The target was a DUF3168 domain-containing protein.

Target sequence: MSAFNDILGDIKTRLETIVGVPPVVIRSRAILLESDALPTIIVSPLQETNAIDAFNLTVAWDYTVQVTIVQAANRIYSANVAAYLQLREDIRQKLYQPTLLTVTGIIGMEINMQPAFESVMGNVNNYDISGMTITYRRLEARSA

Starting minibinder sequence: GRLILLLPYGGFYIDVDVPEPGRFTVYWKSVKDDPDDDDWDSEVVDTDDKGLSADEIVERAVAVVEAAAAR

The predicted pose of the binder on its target:
């Protein structure tokens, strides 16, 4: 099992500990299926990049994960806005930890919040869409 | 059925309509375009493979958009 796949699993497990959290699914992209129940949280791999060449036998890799929240809503702020913003905060706070559950070698992490309401796809489809990216920096053995 | 990429990919918003197995319409719009402009590019894809999964359809849709962007 790849490190990236294990990172996705660790994130899903952490999010599932949030009381009242919507279903959390892992997908290759932030895609919504017509059959999906709403609200839902989609965890998807976004990017892996060489961060630095560490000296001798290790290298640092950055793994960036997209976490996307989607729910049915109005295009303007509604009575559900406060709960939606609280969910964003709960996710960020849950994931803001220096280590993962099963993946070892994590030496850093960064969360970047995306806009609270994505307006183009949200407008076209009448959804509230939001997200964040989480980048984990991992030391890995260097192949000689 | 619908398959919606909730976030832009490669500089494009992408939306897929799947009216029947083996046929789907890919819609796309550049993130650089006016967000109020509702004029989307589109292409119909017909394929012999009637058993494509949602992920496979999305990957083919992305390939359509990438090919169009390279022109």
């Amino acid at each position: 099992m790849s490190a990236f796949n294990d990172i996705l699993g660790d994130i899903k497990t952490r999010l599932e500990t949030i009381v009242g959290v919507p279903p959390v699914v892992i997908r290759s992209r932030a895609i919504l299926l017509e059959s999906d129940a709403l609200p839902t949280i989609i965890v998807s791999p976004l990017q892996e990049t060489n961060a630095i060449d560490a000296f001798n036998l290790t290298v640092a890799w950055d793994y960036t994960v997209q976490v996307t929240i989607v729910q049915a809503a109005n295009r303007i702020y509604s009575a559900n806005v406060a709960a939606y913003l609280q969910l964003r905060e709960d996710i960020r706070q849950k994931l803001y930890q220096p280590t993962l559950l099963t993946v070892t070698g994590i030496i850093g992490m960064e969360i970047n919040m995306q806009p609270a309401f994505e307006s183009v796809m949200g407008n076209v489809n009448n959804y509230d869409i939001s997200g964040m990216t989480i980048t984990y920096r991992r030391l890995e053995a260097r192949s000689a | 059925g619908r398959l919606i990429l909730l976030l832009p990919y490669g500089g494009f918003y992408i939306d897929v309509d799947v009216p029947e197995p083996g046929r789907f319409t890919v819609y796309w719009k550049s993130v650089k375009d006016d967000p109020d402009d509702d004029d989307w590019d589109s292409e119909v894809v017909d394929t012999d493979d009637k058993g494509l999964s949602a992920d496979e359809i999305v990957e083919r849709a992305v390939a359509v958009v990438e090919a169009a962007a390279a022109r």

Nothing here rests on binding measurements; every structure and outcome is a prediction.

Trial 1 changed binder arginine 2 to lysine and valine 62 to aspartate. Predicted affinity was essentially unchanged, and the starting design remained the template, the best design so far. In the first strand, Lys2 reproduced arginine's hydrogen bonds to target Glu34 and Asn125. In the helix, Asp62 replaced valine's packing against target Arg29 with a salt bridge, but binder Glu59 lost its own bridge to that arginine, so one charge pair may simply have displaced another.

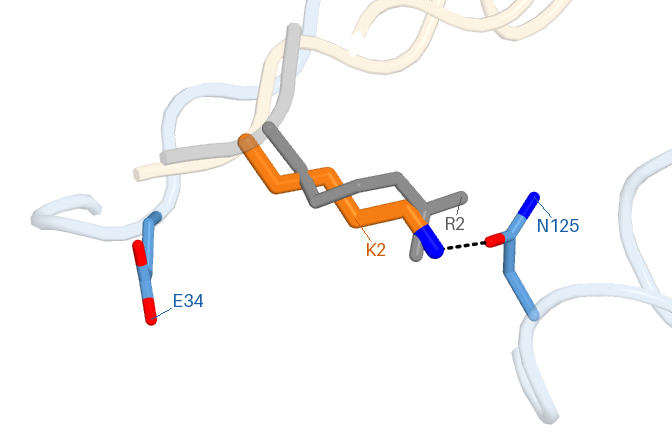
Arginine 2 to lysine near target Glu34 and Asn125, with the old side chain gray, the new one orange and target residues blue. The close-ups each come from a single predicted structure, whose polar contacts are dashed; some don't hold up in repeat predictions, and the text doesn't count them.

Trial 2 changed arginine 2 to tyrosine and leucine 6 to phenylalanine. The variant ranked far worse and was dropped. No reliable complex was modelled. Binder Leu6, in the loop after the first strand, had made a backbone hydrogen bond to target Ala30 and nestled among Ala30, Leu32, Thr68, Val70 and Ile129. A rigid ring may have fitted that largely hydrophobic pocket poorly, though the substitutions were not separated.

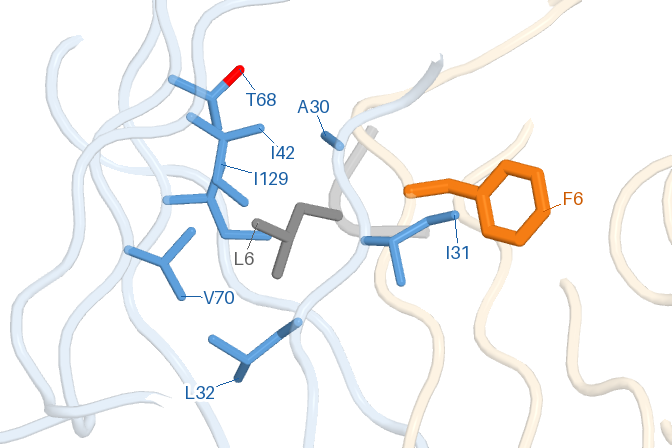
Leucine 6 to phenylalanine among target Ala30, Leu32, Thr68, Val70 and Ile129.

Trial 3 combined leucine 5 to phenylalanine, leucine 6 to phenylalanine and aspartate 15 to glycine, for a large predicted loss. The binder could not be placed with confidence. In the template, first-strand Leu5 lay against target Ile31, and second-strand Asp15 against target Met121. Adjacent rings could have crowded the interface, and glycine could have loosened its strand.

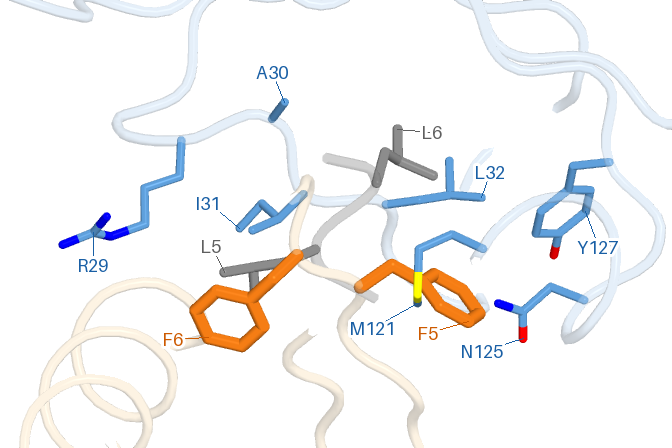
Leucines 5 and 6 to phenylalanine, laid onto the earlier pose, near target Ala30, Ile31 and Leu32.

In trial 4, leucine 6 to arginine came with leucine 7 to methionine. Predicted affinity fell sharply, and the binding mode was unresolved. Loop residue Leu7 had rested against target Gln66, and methionine was a fairly conservative replacement. The likelier problem was arginine, whose charge would be costly to bury in the Leu6 pocket.

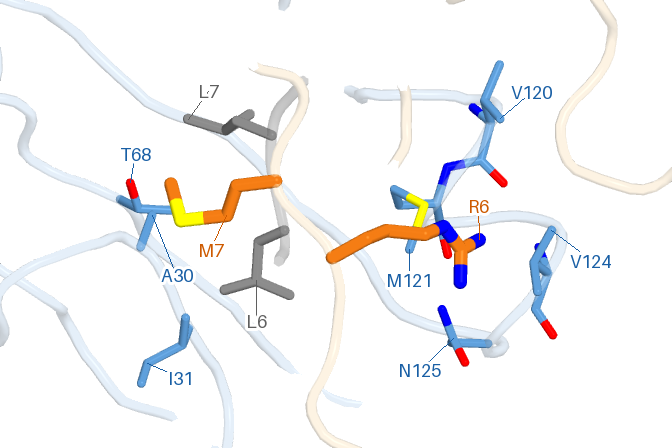
Leucine 6 to arginine and leucine 7 to methionine, laid onto the earlier pose, near target Ala30, Ile31 and Thr68.

Trial 5 changed leucine 6 to asparagine and tyrosine 13 to glutamine. It badly underperformed in silico, yielding no dependable pose. In the second strand, Tyr13 had covered Val120 and Met121 on a target helix. Both substitutions offered polar amides to nonpolar surfaces, a plausible mismatch at either site.

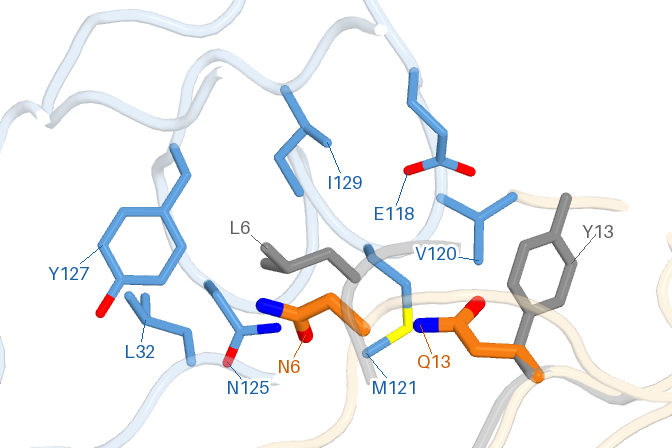
Leucine 6 to asparagine and tyrosine 13 to glutamine, laid onto the earlier pose, near target Leu32, Val120, Met121 and Ile129.

Trial 6 changed tryptophan 40 to tyrosine and valine 62 to leucine. It ranked about level with the template, which was kept. Loop residue Trp40 had leaned on target Met121, whereas the smaller tyrosine only grazed Met121 and Val124. Leu62 met target Arg29 as valine had. Both positions seemed to allow some variation.

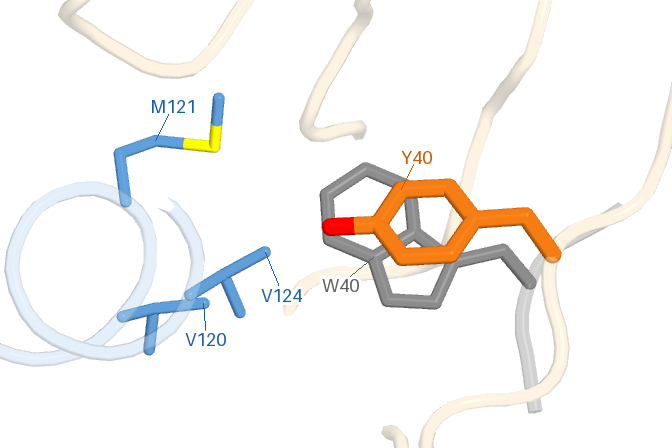
Tryptophan 40 to tyrosine beside target Val120, Met121 and Val124.

Trial 7 brought leucine 3 to asparagine, aspartate 46 to glutamate and alanine 54 to phenylalanine. Predicted affinity was far lower, with no trustworthy complex. First-strand Leu3 had contacted target Leu33, which Ala54 in the helix just brushed; Asp46, in the fourth strand, had no consistent partner. Lost hydrophobic cover or crowding around Leu33 could have been responsible.

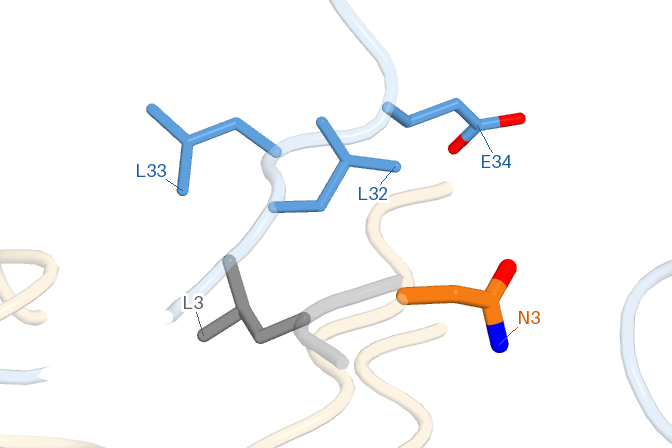
Leucine 3 to asparagine, laid onto the earlier pose, near target Leu32, Leu33 and Glu34.

Trial 8 changed leucine 7 to tyrosine, aspartate 15 to threonine and glutamate 66 to arginine. The result was a large predicted gain, and this variant became the template. Where leucine had reached only target Gln66, Tyr7 lay against Ala30, Gln66 and Thr68 and hydrogen-bonded to the latter two. A ring tipped with a hydroxyl suited this partly polar patch. Binder Leu6 shifted its contacts, gaining target Ile31 and losing Thr68 and Val70. Thr15 scarcely reached target Met121, and binder position 66, in the helix, had no stable contact before or after. Tyr7 was therefore the likeliest contributor, though it was not tested alone.

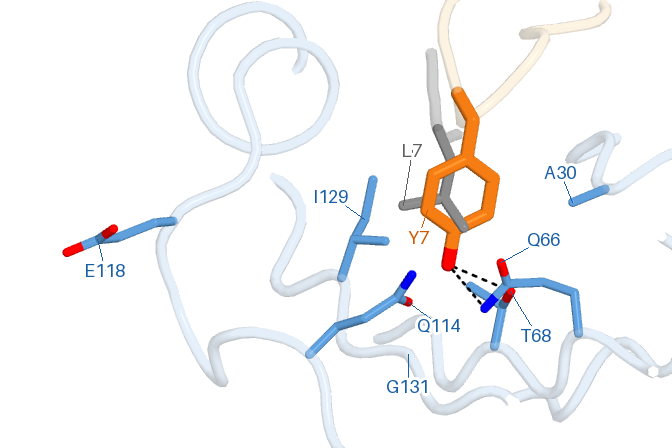
Leucine 7 to tyrosine beside target Ala30, Gln66 and Thr68.

Trial 9 changed arginine 2 to tyrosine and leucine 3 to isoleucine. Predicted affinity rose, and both were carried forward. Tyr2 preserved the contacts with target Glu34 but hydrogen-bonded to Tyr127 instead of Asn125. Ile3, a branched residue well suited to strands, kept target Leu33 and added Ile31. Either could have helped, and the acceptance of Tyr2 here pointed toward Phe6 as the trouble in trial 2.

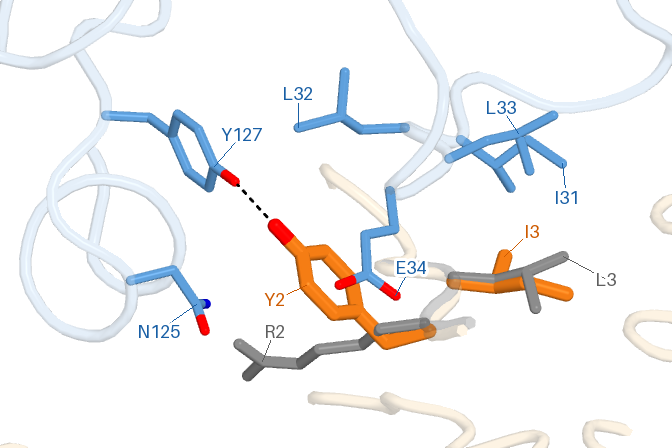
Arginine 2 to tyrosine and leucine 3 to isoleucine near target Ile31, Leu33, Glu34 and Tyr127.

Trial 10 changed leucine 5 to glutamine and leucine 6 to glutamine. It ranked far worse, and its placement on the target was uncertain. The leucines had covered target Ile31 and the pocket around Leu32, Val70 and Ile129, where amides would probably shed water without finding enough polar partners.

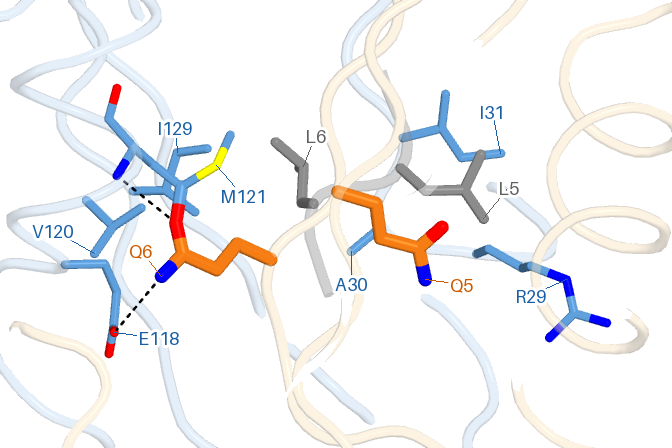
Leucines 5 and 6 to glutamine near target Ala30, Ile31 and Ile129.

In trial 11, tyrosine 7 to leucine was paired with glutamate 59 to leucine. Predicted affinity fell steeply. Leu7 retained contact with target Gln66 but lost Ala30, Thr68 and tyrosine's hydrogen bonds. In the helix, Leu59 only skimmed target Arg29, with which glutamate had formed a salt bridge. A new hydrogen bond from binder Tyr13 to target Glu118 apparently did not compensate.

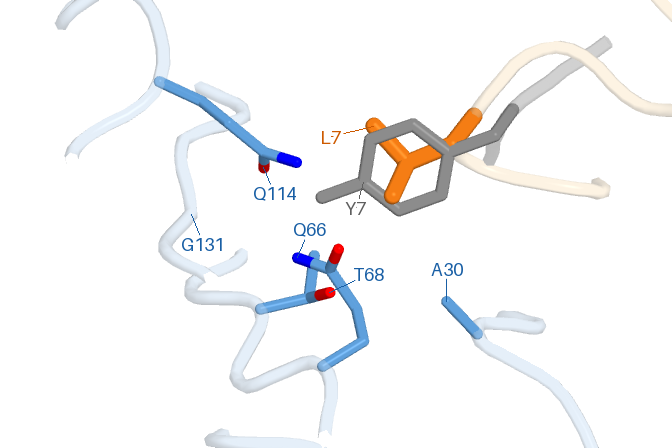
Tyrosine 7 to leucine beside target Ala30, Gln66 and Thr68.

Trial 12 changed isoleucine 3 to arginine and aspartate 55 to glutamine. The predicted loss was large, and no convincing complex emerged. Arginine put a charge where Ile3 had met hydrophobic target Ile31 and Leu33. Glutamine, longer and neutral, may also have disrupted the hydrogen bond from Asp55, in the helix, to target Ser28.

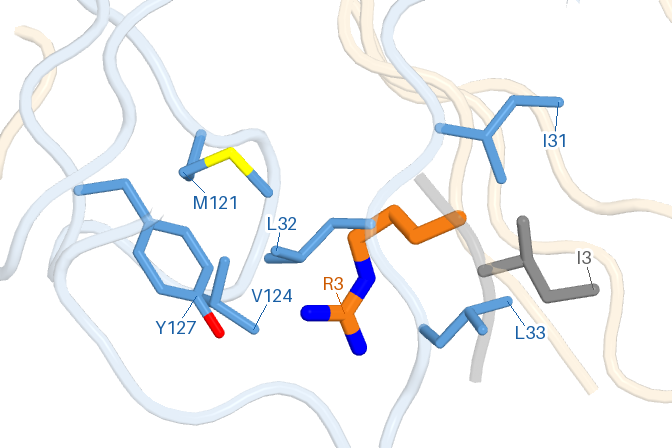
Isoleucine 3 to arginine near target Ile31, Leu32 and Leu33.

Trial 13 combined tyrosine 2 to histidine, tyrosine 7 to leucine and glutamate 59 to proline. It underperformed by a wide margin in silico. His2 kept the backbone bonds to target Glu34 but lost the bond to Tyr127. Leu7 touched target Ala30 and Gln66 without hydrogen bonding. Pro59 gave up the salt bridge to target Arg29 and may have distorted the binder's helix.

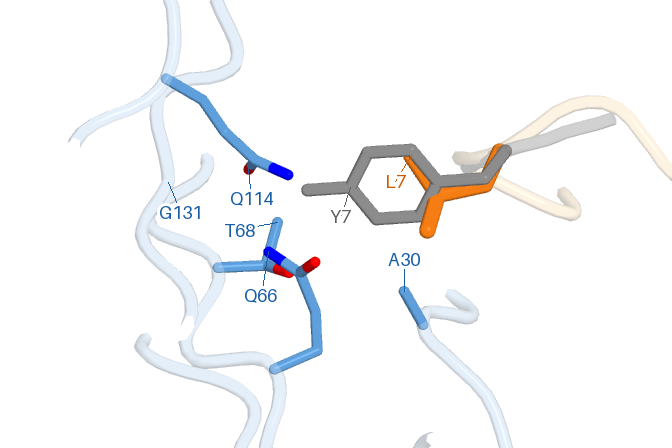
Tyrosine 7 to leucine near target Ala30, Gln66, Thr68 and Gln114.

Trial 14 changed tyrosine 2 to arginine and tyrosine 7 to proline. Predicted affinity was much lower. Arg2 returned to its earlier hydrogen bond with target Asn125 in place of Tyr127. Pro7 touched only target Ala30, leaving Gln66 and Thr68 unengaged. Since Arg2 had been present during the large gain of trial 8, position 7 was the stronger suspect.

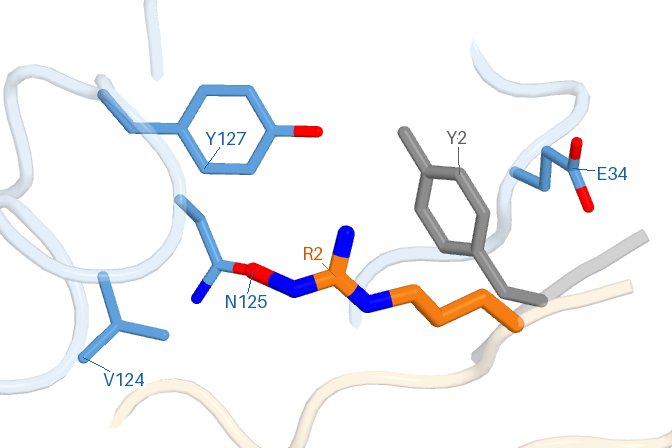
Tyrosine 2 to arginine near target Glu34, Val124, Asn125 and Tyr127.

Trial 15 changed leucine 6 to isoleucine, tyrosine 13 to methionine and valine 58 to tyrosine. The variant ranked far worse and had no well-defined pose. Isoleucine altered the shape offered to the Leu6 pocket, methionine removed the ring over target Val120 and Met121, and tyrosine added bulk where Val58, in the helix, met target Ile31. Hydrophobic character alone seemed insufficient, but the responsible site was unclear.

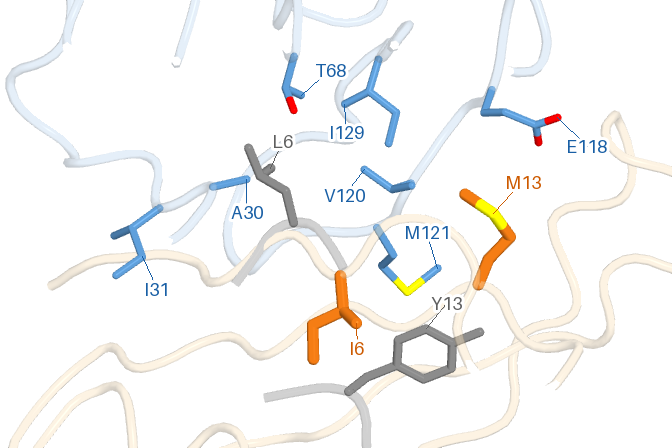
Leucine 6 to isoleucine and tyrosine 13 to methionine near target Ala30, Val120, Met121 and Ile129.

Trial 16 made isoleucine 14 to lysine, valine 58 to tryptophan and glutamate 59 to lysine. A large predicted loss followed, with no credible binding arrangement. Lys59 put a positive charge where glutamate had paired with target Arg29, and Trp58 may have been too bulky beside target Ile31. Second-strand Ile14 had hardly reached target Met121, so any harm from lysine there may have come through the binder's fold.

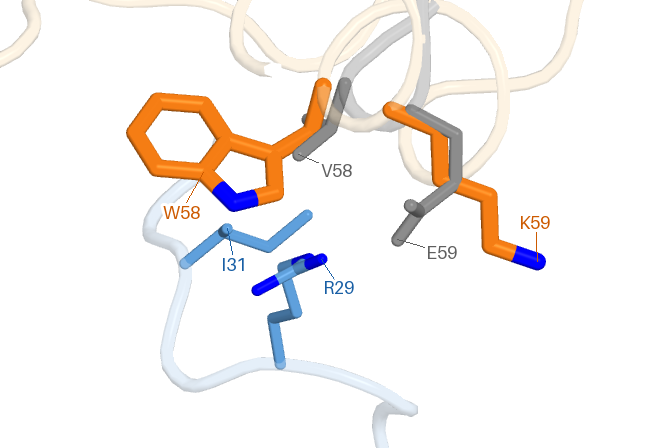
Valine 58 to tryptophan and glutamate 59 to lysine, laid onto the earlier pose, near target Arg29 and Ile31.

Trial 17 changed isoleucine 4 to methionine and leucine 6 to histidine. Predicted affinity dropped heavily, and the pose was again indeterminate. First-strand Ile4 had paired its backbone with target Leu32 and rested against Leu32 and Asn125. Flexible methionine might have supported that pairing less well, while histidine brought a polar ring to the hydrophobic pocket.

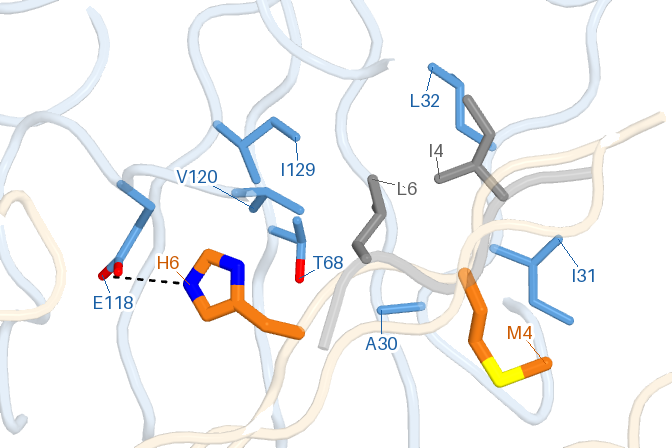
Isoleucine 4 to methionine and leucine 6 to histidine near target Ala30, Leu32, Thr68 and Ile129.

Trial 18 changed tyrosine 2 to arginine and tyrosine 7 to serine. It fell far short of the template in silico. Arg2 again traded target Tyr127 for Asn125. Ser7 made only glancing contact with target Ala30 and no bonds to Gln66 or Thr68, suggesting that a hydroxyl was of little use without tyrosine's reach.

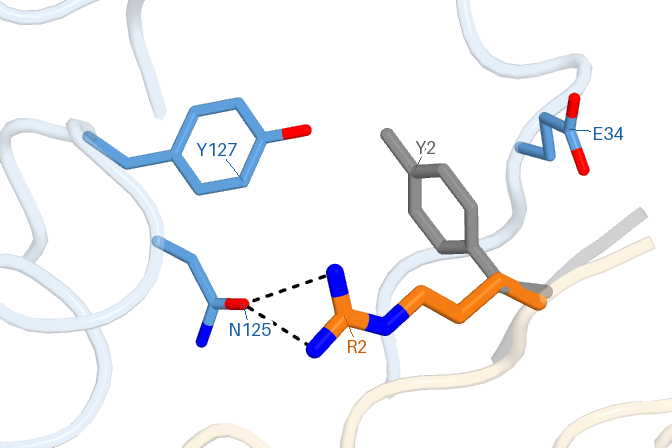
Tyrosine 2 to arginine beside target Glu34, Asn125 and Tyr127.

Trial 19 changed valine 44 to threonine and valine 58 to methionine. The variant ranked better and became the template. Position 44, in the fourth strand, made no lasting target contact in either form. Met58 met target Ile31 as valine had, its flexible chain perhaps fitting where the earlier rings may not have. Binder Asp55 gained contact with target Arg27 and a hydrogen bond to the Ser28 backbone, while Leu5 moved from target Ile31 to Arg29 and Leu6 lost Val70. These shifts did not clearly explain the gain or assign it to either substitution.

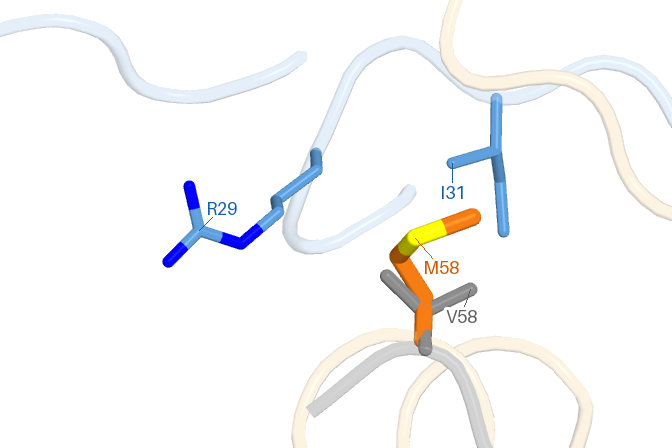
Valine 58 to methionine beside target Arg29 and Ile31.

That variant was the best overall. It ranked far better than the start and had a confidently modelled interface, carrying Tyr2, Ile3, Tyr7, Thr15, Thr44, Met58 and Arg66.

Final sequence: GYIILLYPYGGFYITVDVPEPGRFTVYWKSVKDDPDDDDWDSETVDTDDKGLSADEIMERAVAVVRAAAAR

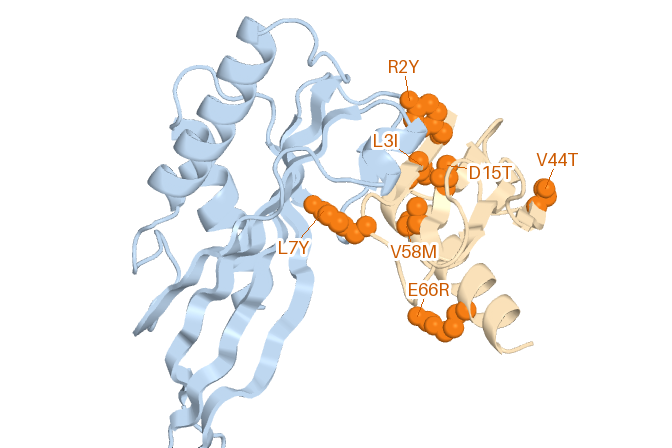
The whole final complex, with the target pale blue, the binder pale orange and side chains that differ from the start as orange spheres.

The predictions favored a binder whose positions 2, 4 and 6 paired through the backbone with target Glu34, Leu32 and Ala30. Along that stretch, they favored tyrosine at 2 reaching target Tyr127, aliphatic residues at 3 to 5, leucine at 6 in the pocket by target Leu32 and Ile129, and tyrosine at 7 bonding to target Gln66 and Thr68. Around it, the best design had Tyr13 and Trp40 covering the target helix at Val120 and Met121, Met58 against target Ile31, Asp55 bonded to target Ser28, and Glu59 paired with target Arg29. Binder Arg66 sat near that same positive charge, so its retention was no evidence of benefit.

The models argued against replacing Leu6 or Tyr7, polar or charged residues at 3, large rings at 58, and losing the acid at 59. Because substitutions always came in groups, these preferences were inferences, best supported at positions 6 and 7, where every replacement of Leu6 or Tyr7 accompanied a large predicted loss.